Interviewer: What surface of the target does this nanobody cover?

Designer: The target is HxsD, a His-Xaa-Ser system protein from Vibrionaceae. The binder covers its N-terminal strand and a neighbouring helix that mixes acidic and hydrophobic side chains. All the structures and outcomes here are computed predictions, untested by experiment.

Interviewer: The target sequence is: MLIHQLEKSTFSESVVRHALYWMSPLTTWKLADEDIRWTVHFSSQDEDIILEFERLLNDYLLREKLSKKTSSYLEGISAAVLSSVEKKLSK

The starting nanobody is: DVQLVESGGGLVQPGGSLRLSCAASGRTFSINAMGWFRQAPGKEREFIGAIRLALYFIYYALSEKGRFTISRDNSKNTLYLQMNSLRPEDTAVYYCAAGLPPRGLFQSSIDYWGQGTLVTVSS

This is the structural model for those sequences.
Amino acid sequence: MLIHQLEKSTFSESVVRHALYWMSPLTTWKLADEDIRWTVHFSSQDEDIILEFERLLNDYLLREKLSKKTSSYLEGISAAVLSSVEKKLSK
Amino acid sequence: DVQLVESGGGLVQPGGSLRLSCAASGRTFSINAMGWFRQAPGKEREFIGAIRLALYFIYYALSEKGRFTISRDNSKNTLYLQMNSLRPEDTAVYYCAAGLPPRGLFQSSIDYWGQGTLVTVSS
Repeated sequence: MLIHQLEKSTFSESVVRHALYWMSPLTTWKLADEDIRWTVHFSSQDEDIILEFERLLNDYLLREKLSKKTSSYLEGISAAVLSSVEKKLSK
Repeated sequence: DVQLVESGGGLVQPGGSLRLSCAASGRTFSINAMGWFRQAPGKEREFIGAIRLALYFIYYALSEKGRFTISRDNSKNTLYLQMNSLRPEDTAVYYCAAGLPPRGLFQSSIDYWGQGTLVTVSS
């Protein structure tokens, strides 16, 4: 019976759901989408649940940051390729 | 050493709002969590909620209506408890608490307590 509030500006749905996937063996949980926040309910009040969720959130935040750097390069390459194709077609 | 000083308590009418503050001073770089507890007369001290300081990660004990909101100043040394739609059963002494690594504020692992600030909700 713990309620966690996570700002959507900090925690994307992907980060939250990846962390919660690994919480399933430890506790039951529910996720709610509440406008600017995620709300997570855990049935357990064990302090280790809080510490593990924090660890998983931190881990997946880092993974997402690294993925965004790679994706940014791919988006730039894709835009350049599309622009080049458009120029050839218009000639 | 960390010192915690609560303020903002007082008398408020049912349905009213109140914002409590907890100023932390001393070796505050060593704490990893801050939070709020309350104790009504004749009752055990009750956990309200906490923030983990490494992330903006807030958690609460069960709250049916989300009437209480925890926040922290950008300065990192002041914790707030916003209480809305107050009821007579919210009358209690409200305590700020801080915890050291590796544990947070849960149960008997609390490292620092404030003196408390009284909130009275009455007509």

Numbering runs sequentially along each chain and follows no antibody scheme. Each design is made from the best so far, the incumbent, and compared with it. What does A54S do?

Designer: Binder A54, in CDR2, only grazes target E54. With serine, computed binding is about the same. The contact stays marginal, so the hydroxyl seems to add little, and the start remains the incumbent.

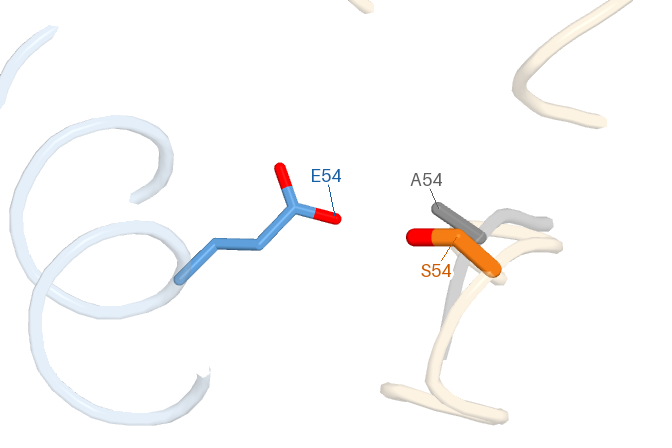
A54S beside target E54, with the old side chain gray, the new one orange and target residues blue. Only one of the repeated predictions is pictured each time, with dashes for its possible hydrogen bonds; the text follows the consensus of the predictions, so the two can differ.

Interviewer: What about F29S/R52S?

Designer: Binder F29, in CDR1, has no consistent contact with the target, while R52 in CDR2 lies against target E54 and forms a salt bridge with it. The pair is predicted to weaken binding. No reliable bound arrangement emerges. Losing the salt bridge is a plausible cause, though this design cannot separate the two changes.

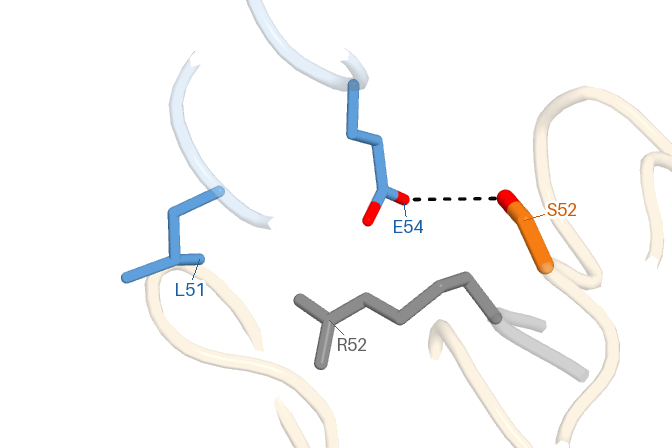
The R52S change, with target L51 and E54.

Interviewer: And R52S alone?

Designer: That replaces the arginine paired with target E54 while leaving binder F29 in place. Computed binding goes down again, and the binder's placement is uncertain. This change is therefore enough to do harm, probably because serine has neither the reach nor the charge to pair with the glutamate.

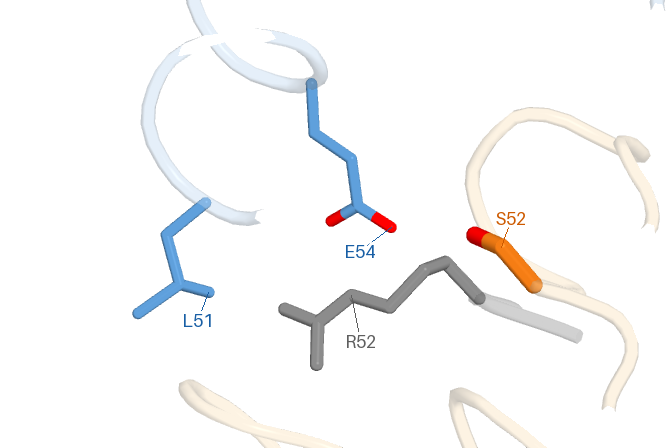
R52S near target L51 and E54.

Interviewer: How does L55R/R103Y fare?

Designer: Binder L55, in CDR2, rests against target F11, E54 and N58. Binder R103, in CDR3, touches target E47 and L51 and forms salt bridges with E47 and D48. The modelled interface deteriorates, with no dependable structure to inspect. A charge beside the target's phenylalanine could be responsible, as could the removal of one near the acidic residues.

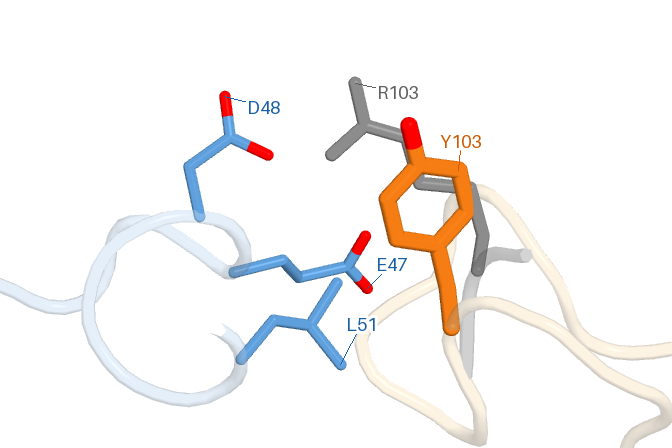
The R103Y change, with target E47, D48 and L51.

Interviewer: What happens with F57Y/I58V?

Designer: Both are in CDR2. Binder F57 sits between strand and helix, against target H4, L6, I50, E54 and L57, and binder I58 makes a backbone-to-backbone hydrogen bond with target Q5. Together the changes are predicted to strengthen binding greatly, and this design becomes the incumbent.

The tyrosine keeps most of those neighbours, exchanging target I50 for F11, and the valine keeps the backbone bond. In CDR3, the backbone of L105 gains a hydrogen bond to target E47, while binder R103 loses its packing against target E47 and L51 and its bridge to D48. The binder may be settling into a better fit, but neither change can take the credit alone.

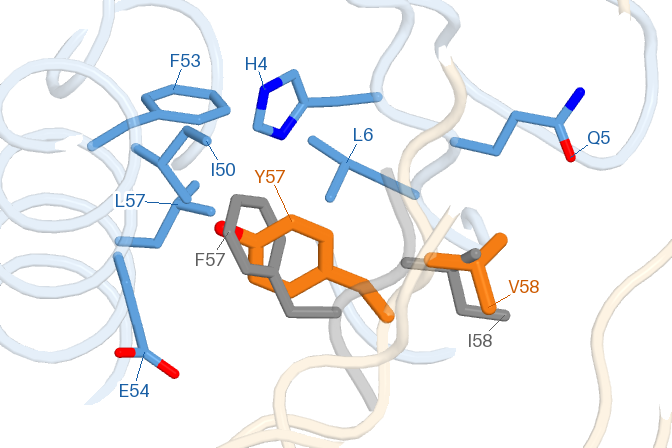
F57Y/I58V among target H4, Q5, L6, I50, F53, E54 and L57.

Interviewer: From that incumbent, what does Y59S do?

Designer: Binder Y59, in CDR2, lies against target H4 and I50. Computed binding drops sharply, and the complex has no well-defined arrangement. The ring spans a strand residue and a helix residue, and serine is probably too small to do the same.

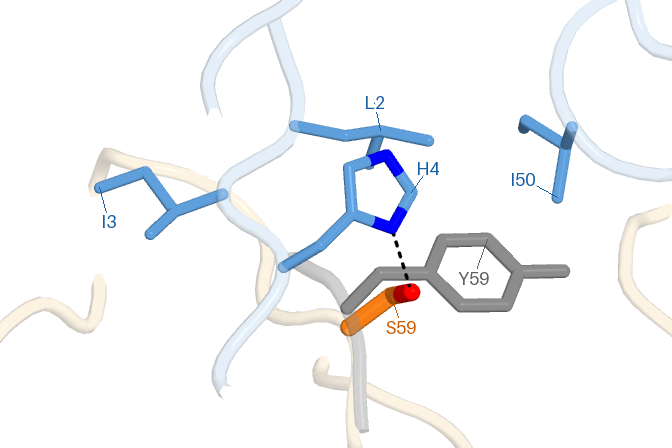
Y59S with target L2, I3, H4 and I50.

Interviewer: And R103F?

Designer: In the incumbent, binder R103 only brushes target E47. With phenylalanine, the modelled interface deteriorates badly. The ring also brushes E47, and binder R52 gains contact with target I50, while binder Y57 gains a hydrogen bond to target H4 and contact with F53. These contacts don't explain the loss. A positive charge may help near this acidic patch even without close pairing.

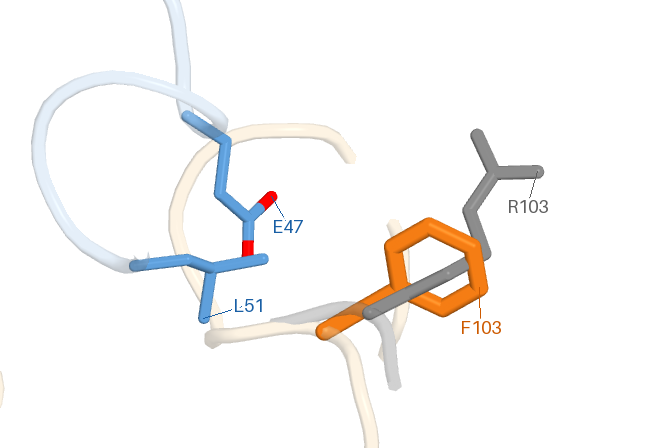
R103F near target E47 and L51.

Interviewer: What about Y57Q?

Designer: Binder Y57 is surrounded by target H4, L6, F11, E54 and L57. Glutamine is predicted to weaken binding. It hydrogen-bonds to target H4 and E54 and touches all the same residues except F11. The likely lesson is that extra polar bonds don't make up for a broad ring in a partly hydrophobic pocket.

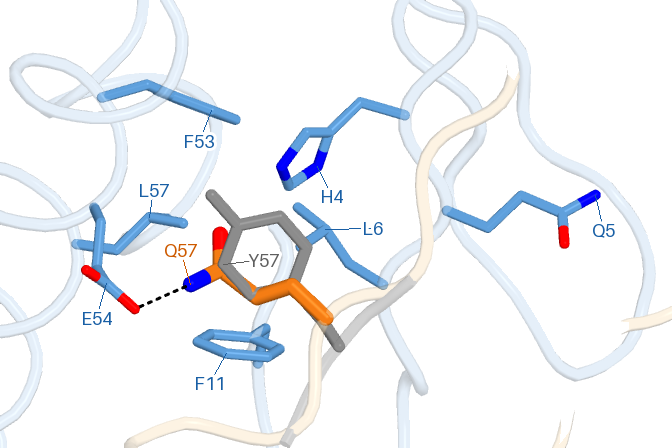
Y57Q among target H4, Q5, L6, F11, F53, E54 and L57.

Interviewer: How does R52H compare?

Designer: Binder R52 still has its salt bridge to target E54. With histidine, computed binding goes down steeply, and no trustworthy placement is found. Histidine is shorter and mostly uncharged at neutral pH, so it probably cannot maintain that pairing.

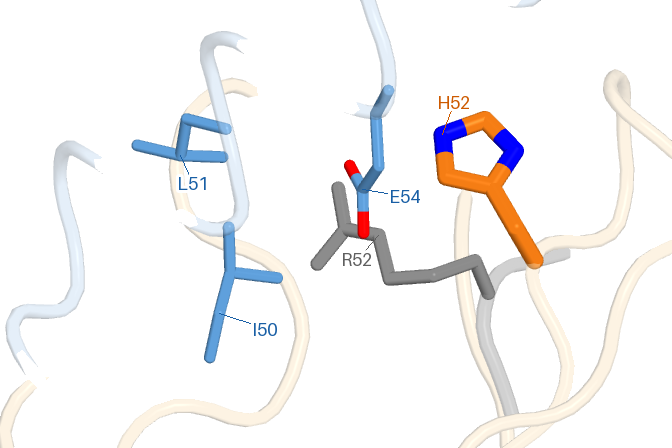
R52H with target I50, L51 and E54.

Interviewer: What does V58T do?

Designer: Binder V58 holds target Q5 through the backbone. The modelled interface deteriorates with threonine. That bond survives, and binder K65 even gains a salt bridge with target E34, so the contacts leave this result unexplained.

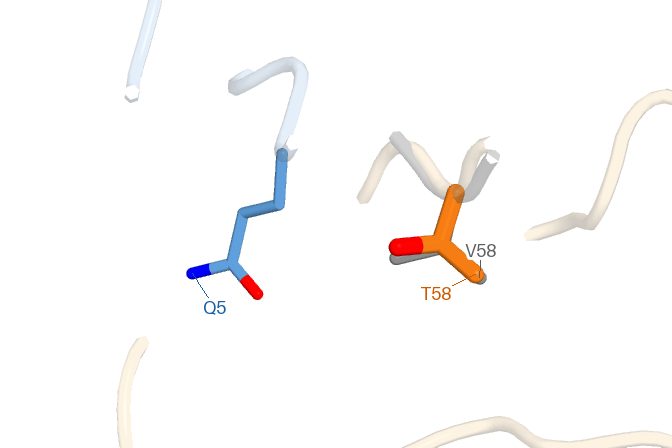
V58T beside target Q5.

Interviewer: And L55Y?

Designer: In the incumbent, binder L55 touches target F11, E54, L57, N58 and L61. Tyrosine is predicted to weaken binding. It stays against target E54 and N58 and hydrogen-bonds to the latter, but loses the three hydrophobic partners. Binder R103 regains its bridge to target D48. The larger, stiffer side chain may simply fit this spot poorly.

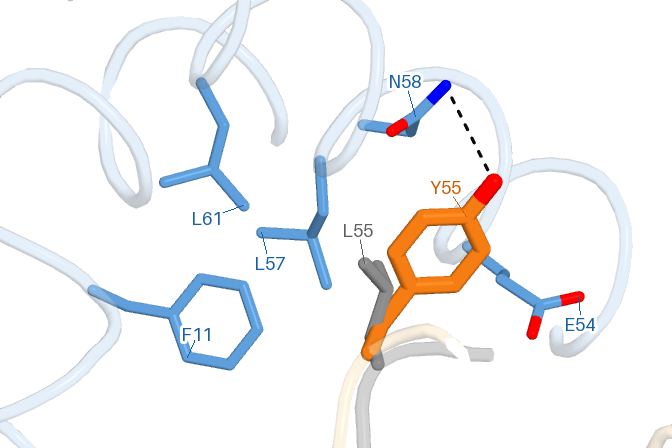
L55Y with target F11, E54, L57, N58 and L61.

Interviewer: What comes of R52N/R103L?

Designer: Binder R52 pairs with target E54, and binder R103 just reaches target E47. Computed binding falls a long way, leaving no convincing model of the complex. Removing two positive charges that face an acidic helix is the likely cause. That agrees with the single changes at these positions, although the share of each is unknown here.

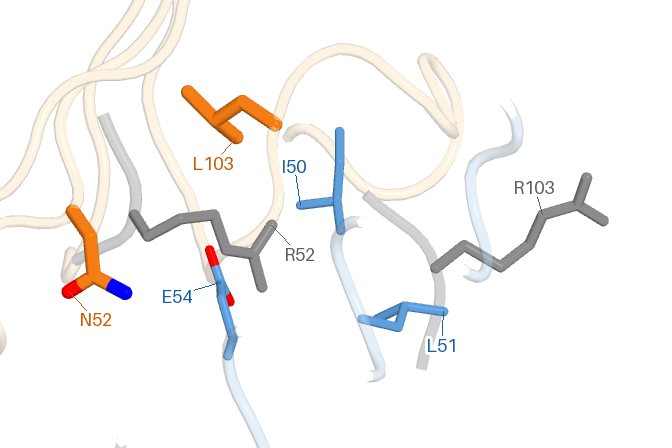
R52N/R103L, with target I50, L51 and E54.

Interviewer: What about L55S?

Designer: This replaces the same leucine, which lies against target F11, E54, L57, N58 and L61. The modelled interface improves, and the change is carried forward alongside F57Y/I58V. The serine touches target E54 and hydrogen-bonds to it. Binder Y57 gains a hydrogen bond to target H4 and contacts with I50 and F53, while binder F106 loses its packing against target E47.

My inference is that a small polar residue both satisfies the glutamate and leaves the nearby ring room to settle. Tyrosine at position 55 also offers a hydroxyl, but on a much bulkier side chain.

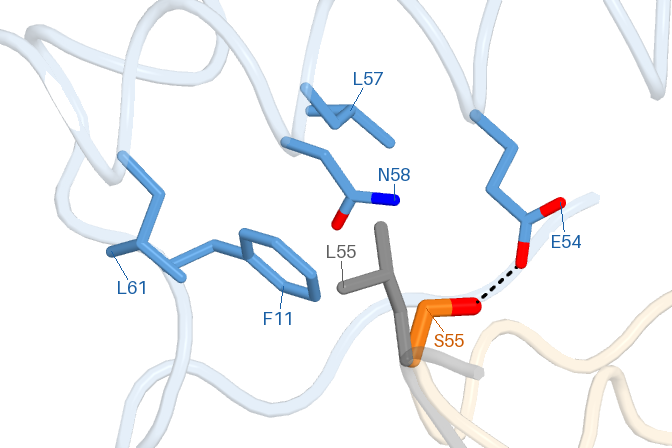
L55S with target F11, E54, L57, N58 and L61.

Interviewer: How does P102Y fare?

Designer: Binder P102, in CDR3, makes only glancing contact with target L51. Computed binding goes up, making this design the incumbent. The tyrosine merely skims target E47 and L51, so direct contacts don't account for the gain. Replacing proline may relax the loop's backbone, but that is conjecture.

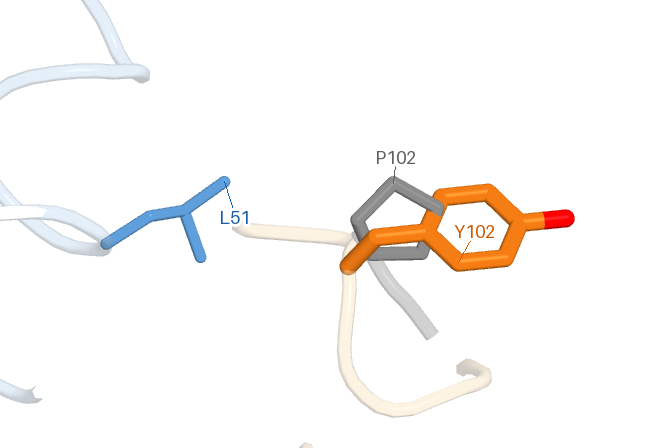
P102Y near target L51.

Interviewer: What happens with Y57F/F106Y?

Designer: Binder Y57 now hydrogen-bonds to target H4 and nestles against H4, L6, I50, F53 and E54. Binder F106, in CDR3, touches target L2 and bonds through its backbone to target E47. The pair is predicted to weaken binding severely.

Binder Y106 keeps both contacts, whereas binder F57 loses target H4 and F53 and picks up target L57. That points to the missing hydroxyl at position 57, although a cost from the other change cannot be excluded.

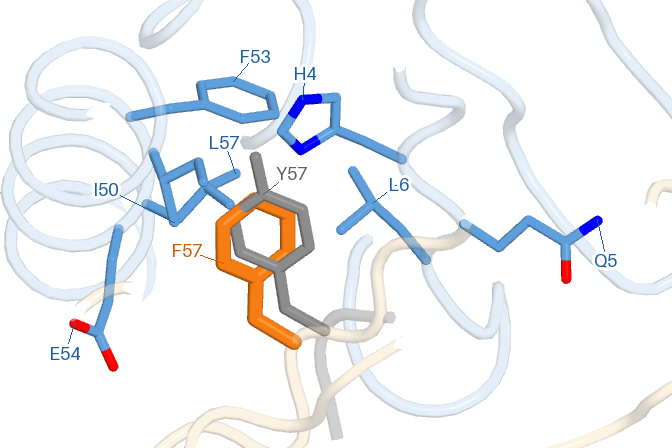
The Y57F change among target H4, Q5, L6, I50, F53, E54 and L57.

Interviewer: And Y57R?

Designer: The tyrosine occupies that pocket between strand and helix, bonded to target H4. With arginine, the modelled interface deteriorates greatly, and the binder cannot be placed reliably. A flexible, charged side chain is probably a poor match for the pocket's hydrophobic lining, even with target E54 nearby.

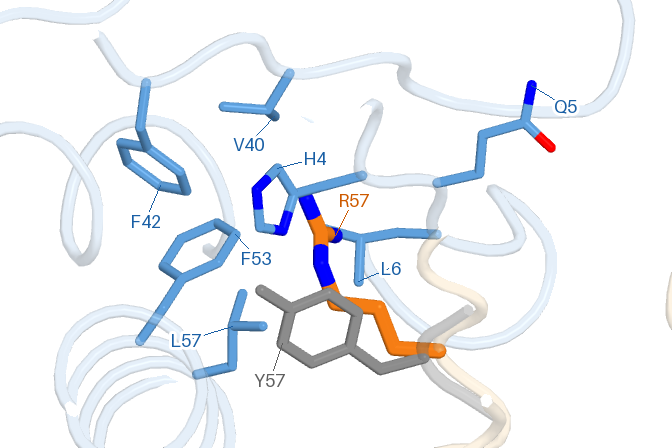
Y57R laid onto the earlier design's pose, with target H4, Q5, L6, V40, F42, F53 and L57.

Interviewer: What does S55R/Y59E do?

Designer: Binder S55 hydrogen-bonds to target E54, and binder Y59 covers target H4 and I50. Computed binding goes down heavily, with no clear bound geometry. Arginine may crowd position 55, and glutamate replaces a packing ring with a negative charge near an acidic surface. Either or both could be to blame.

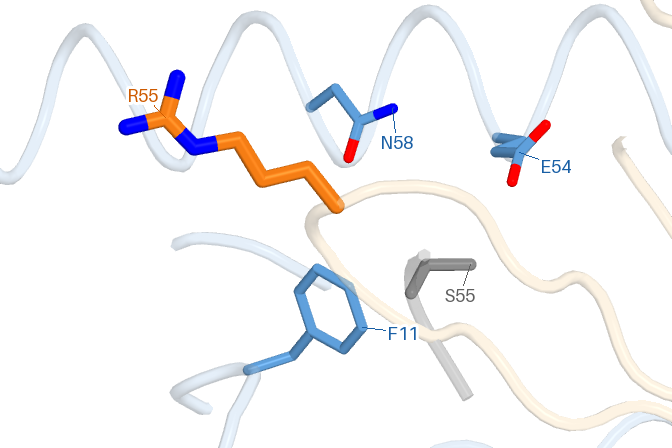
The S55R change laid onto the earlier design's pose, with target F11, E54 and N58.

Interviewer: What about V58Y?

Designer: Binder V58 makes its backbone bond with target Q5. Computed binding is essentially unchanged, so valine stays. The tyrosine keeps the bond and adds contacts with target Q5, E7 and R37, while binder Y57 gains contact with target L57. Touching more of this polar surface apparently brings little net benefit.

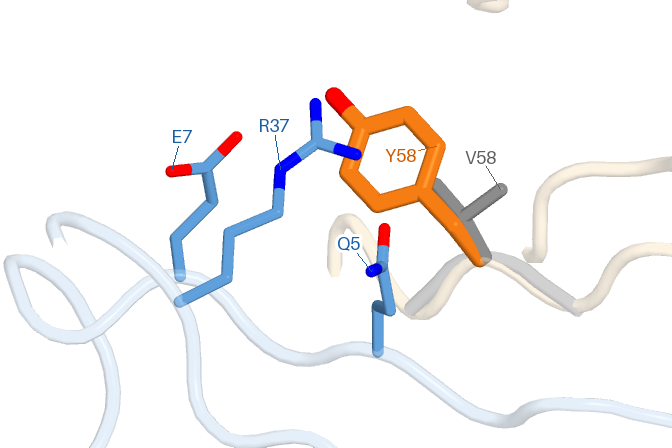
V58Y with target Q5, E7 and R37.

Interviewer: Which design ranks highest overall?

Designer: The one carrying L55S/F57Y/I58V/P102Y. Its predicted binding is far stronger than the start's, and its interface is modelled with confidence.

Its sequence is: DVQLVESGGGLVQPGGSLRLSCAASGRTFSINAMGWFRQAPGKEREFIGAIRLASYYVYYALSEKGRFTISRDNSKNTLYLQMNSLRPEDTAVYYCAAGLPYRGLFQSSIDYWGQGTLVTVSS

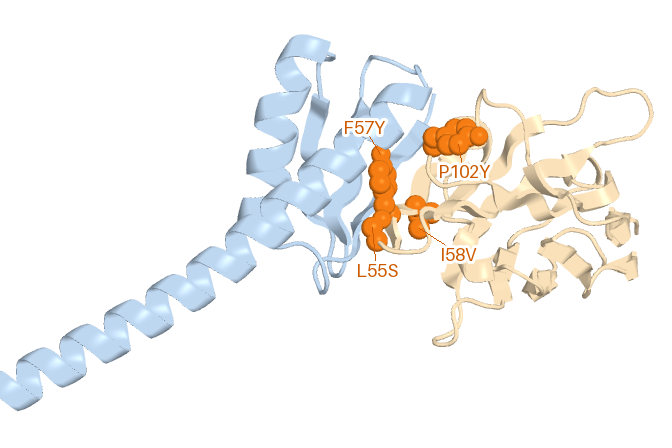
The whole final complex, with the target pale blue, the binder pale orange and the side chains that differ from the start as orange spheres.

Interviewer: So what does this target want from a binder?

Designer: The predictions favor backbone pairing along the target's N-terminal strand, with binder V58, Y60 and L62 bonding to target Q5, I3 and M1 respectively. Between strand and helix they favor aromatic rings: tyrosine at binder position 57, filling the pocket and bonding to target H4, and another at 59, across target H4 and I50.

On the helix, they favor surrounding target E54 with a salt bridge from binder R52 and hydrogen bonds from binder N32 and a small serine at 55. Target E47 takes hydrogen bonds from CDR3 residues G104, F106, Q107 and S108, while binder F47 and F106 cover target L2. In CDR3, tyrosine is preferred to proline at 102, and arginine to phenylalanine at 103, though neither makes much direct contact.

The predictions argue against replacing the binder's arginines at 52 and 103, giving up the rings at 57 and 59, or putting bulk at 55. At binder position 58, valine and tyrosine serve about equally, while threonine is less favorable despite keeping the backbone bond.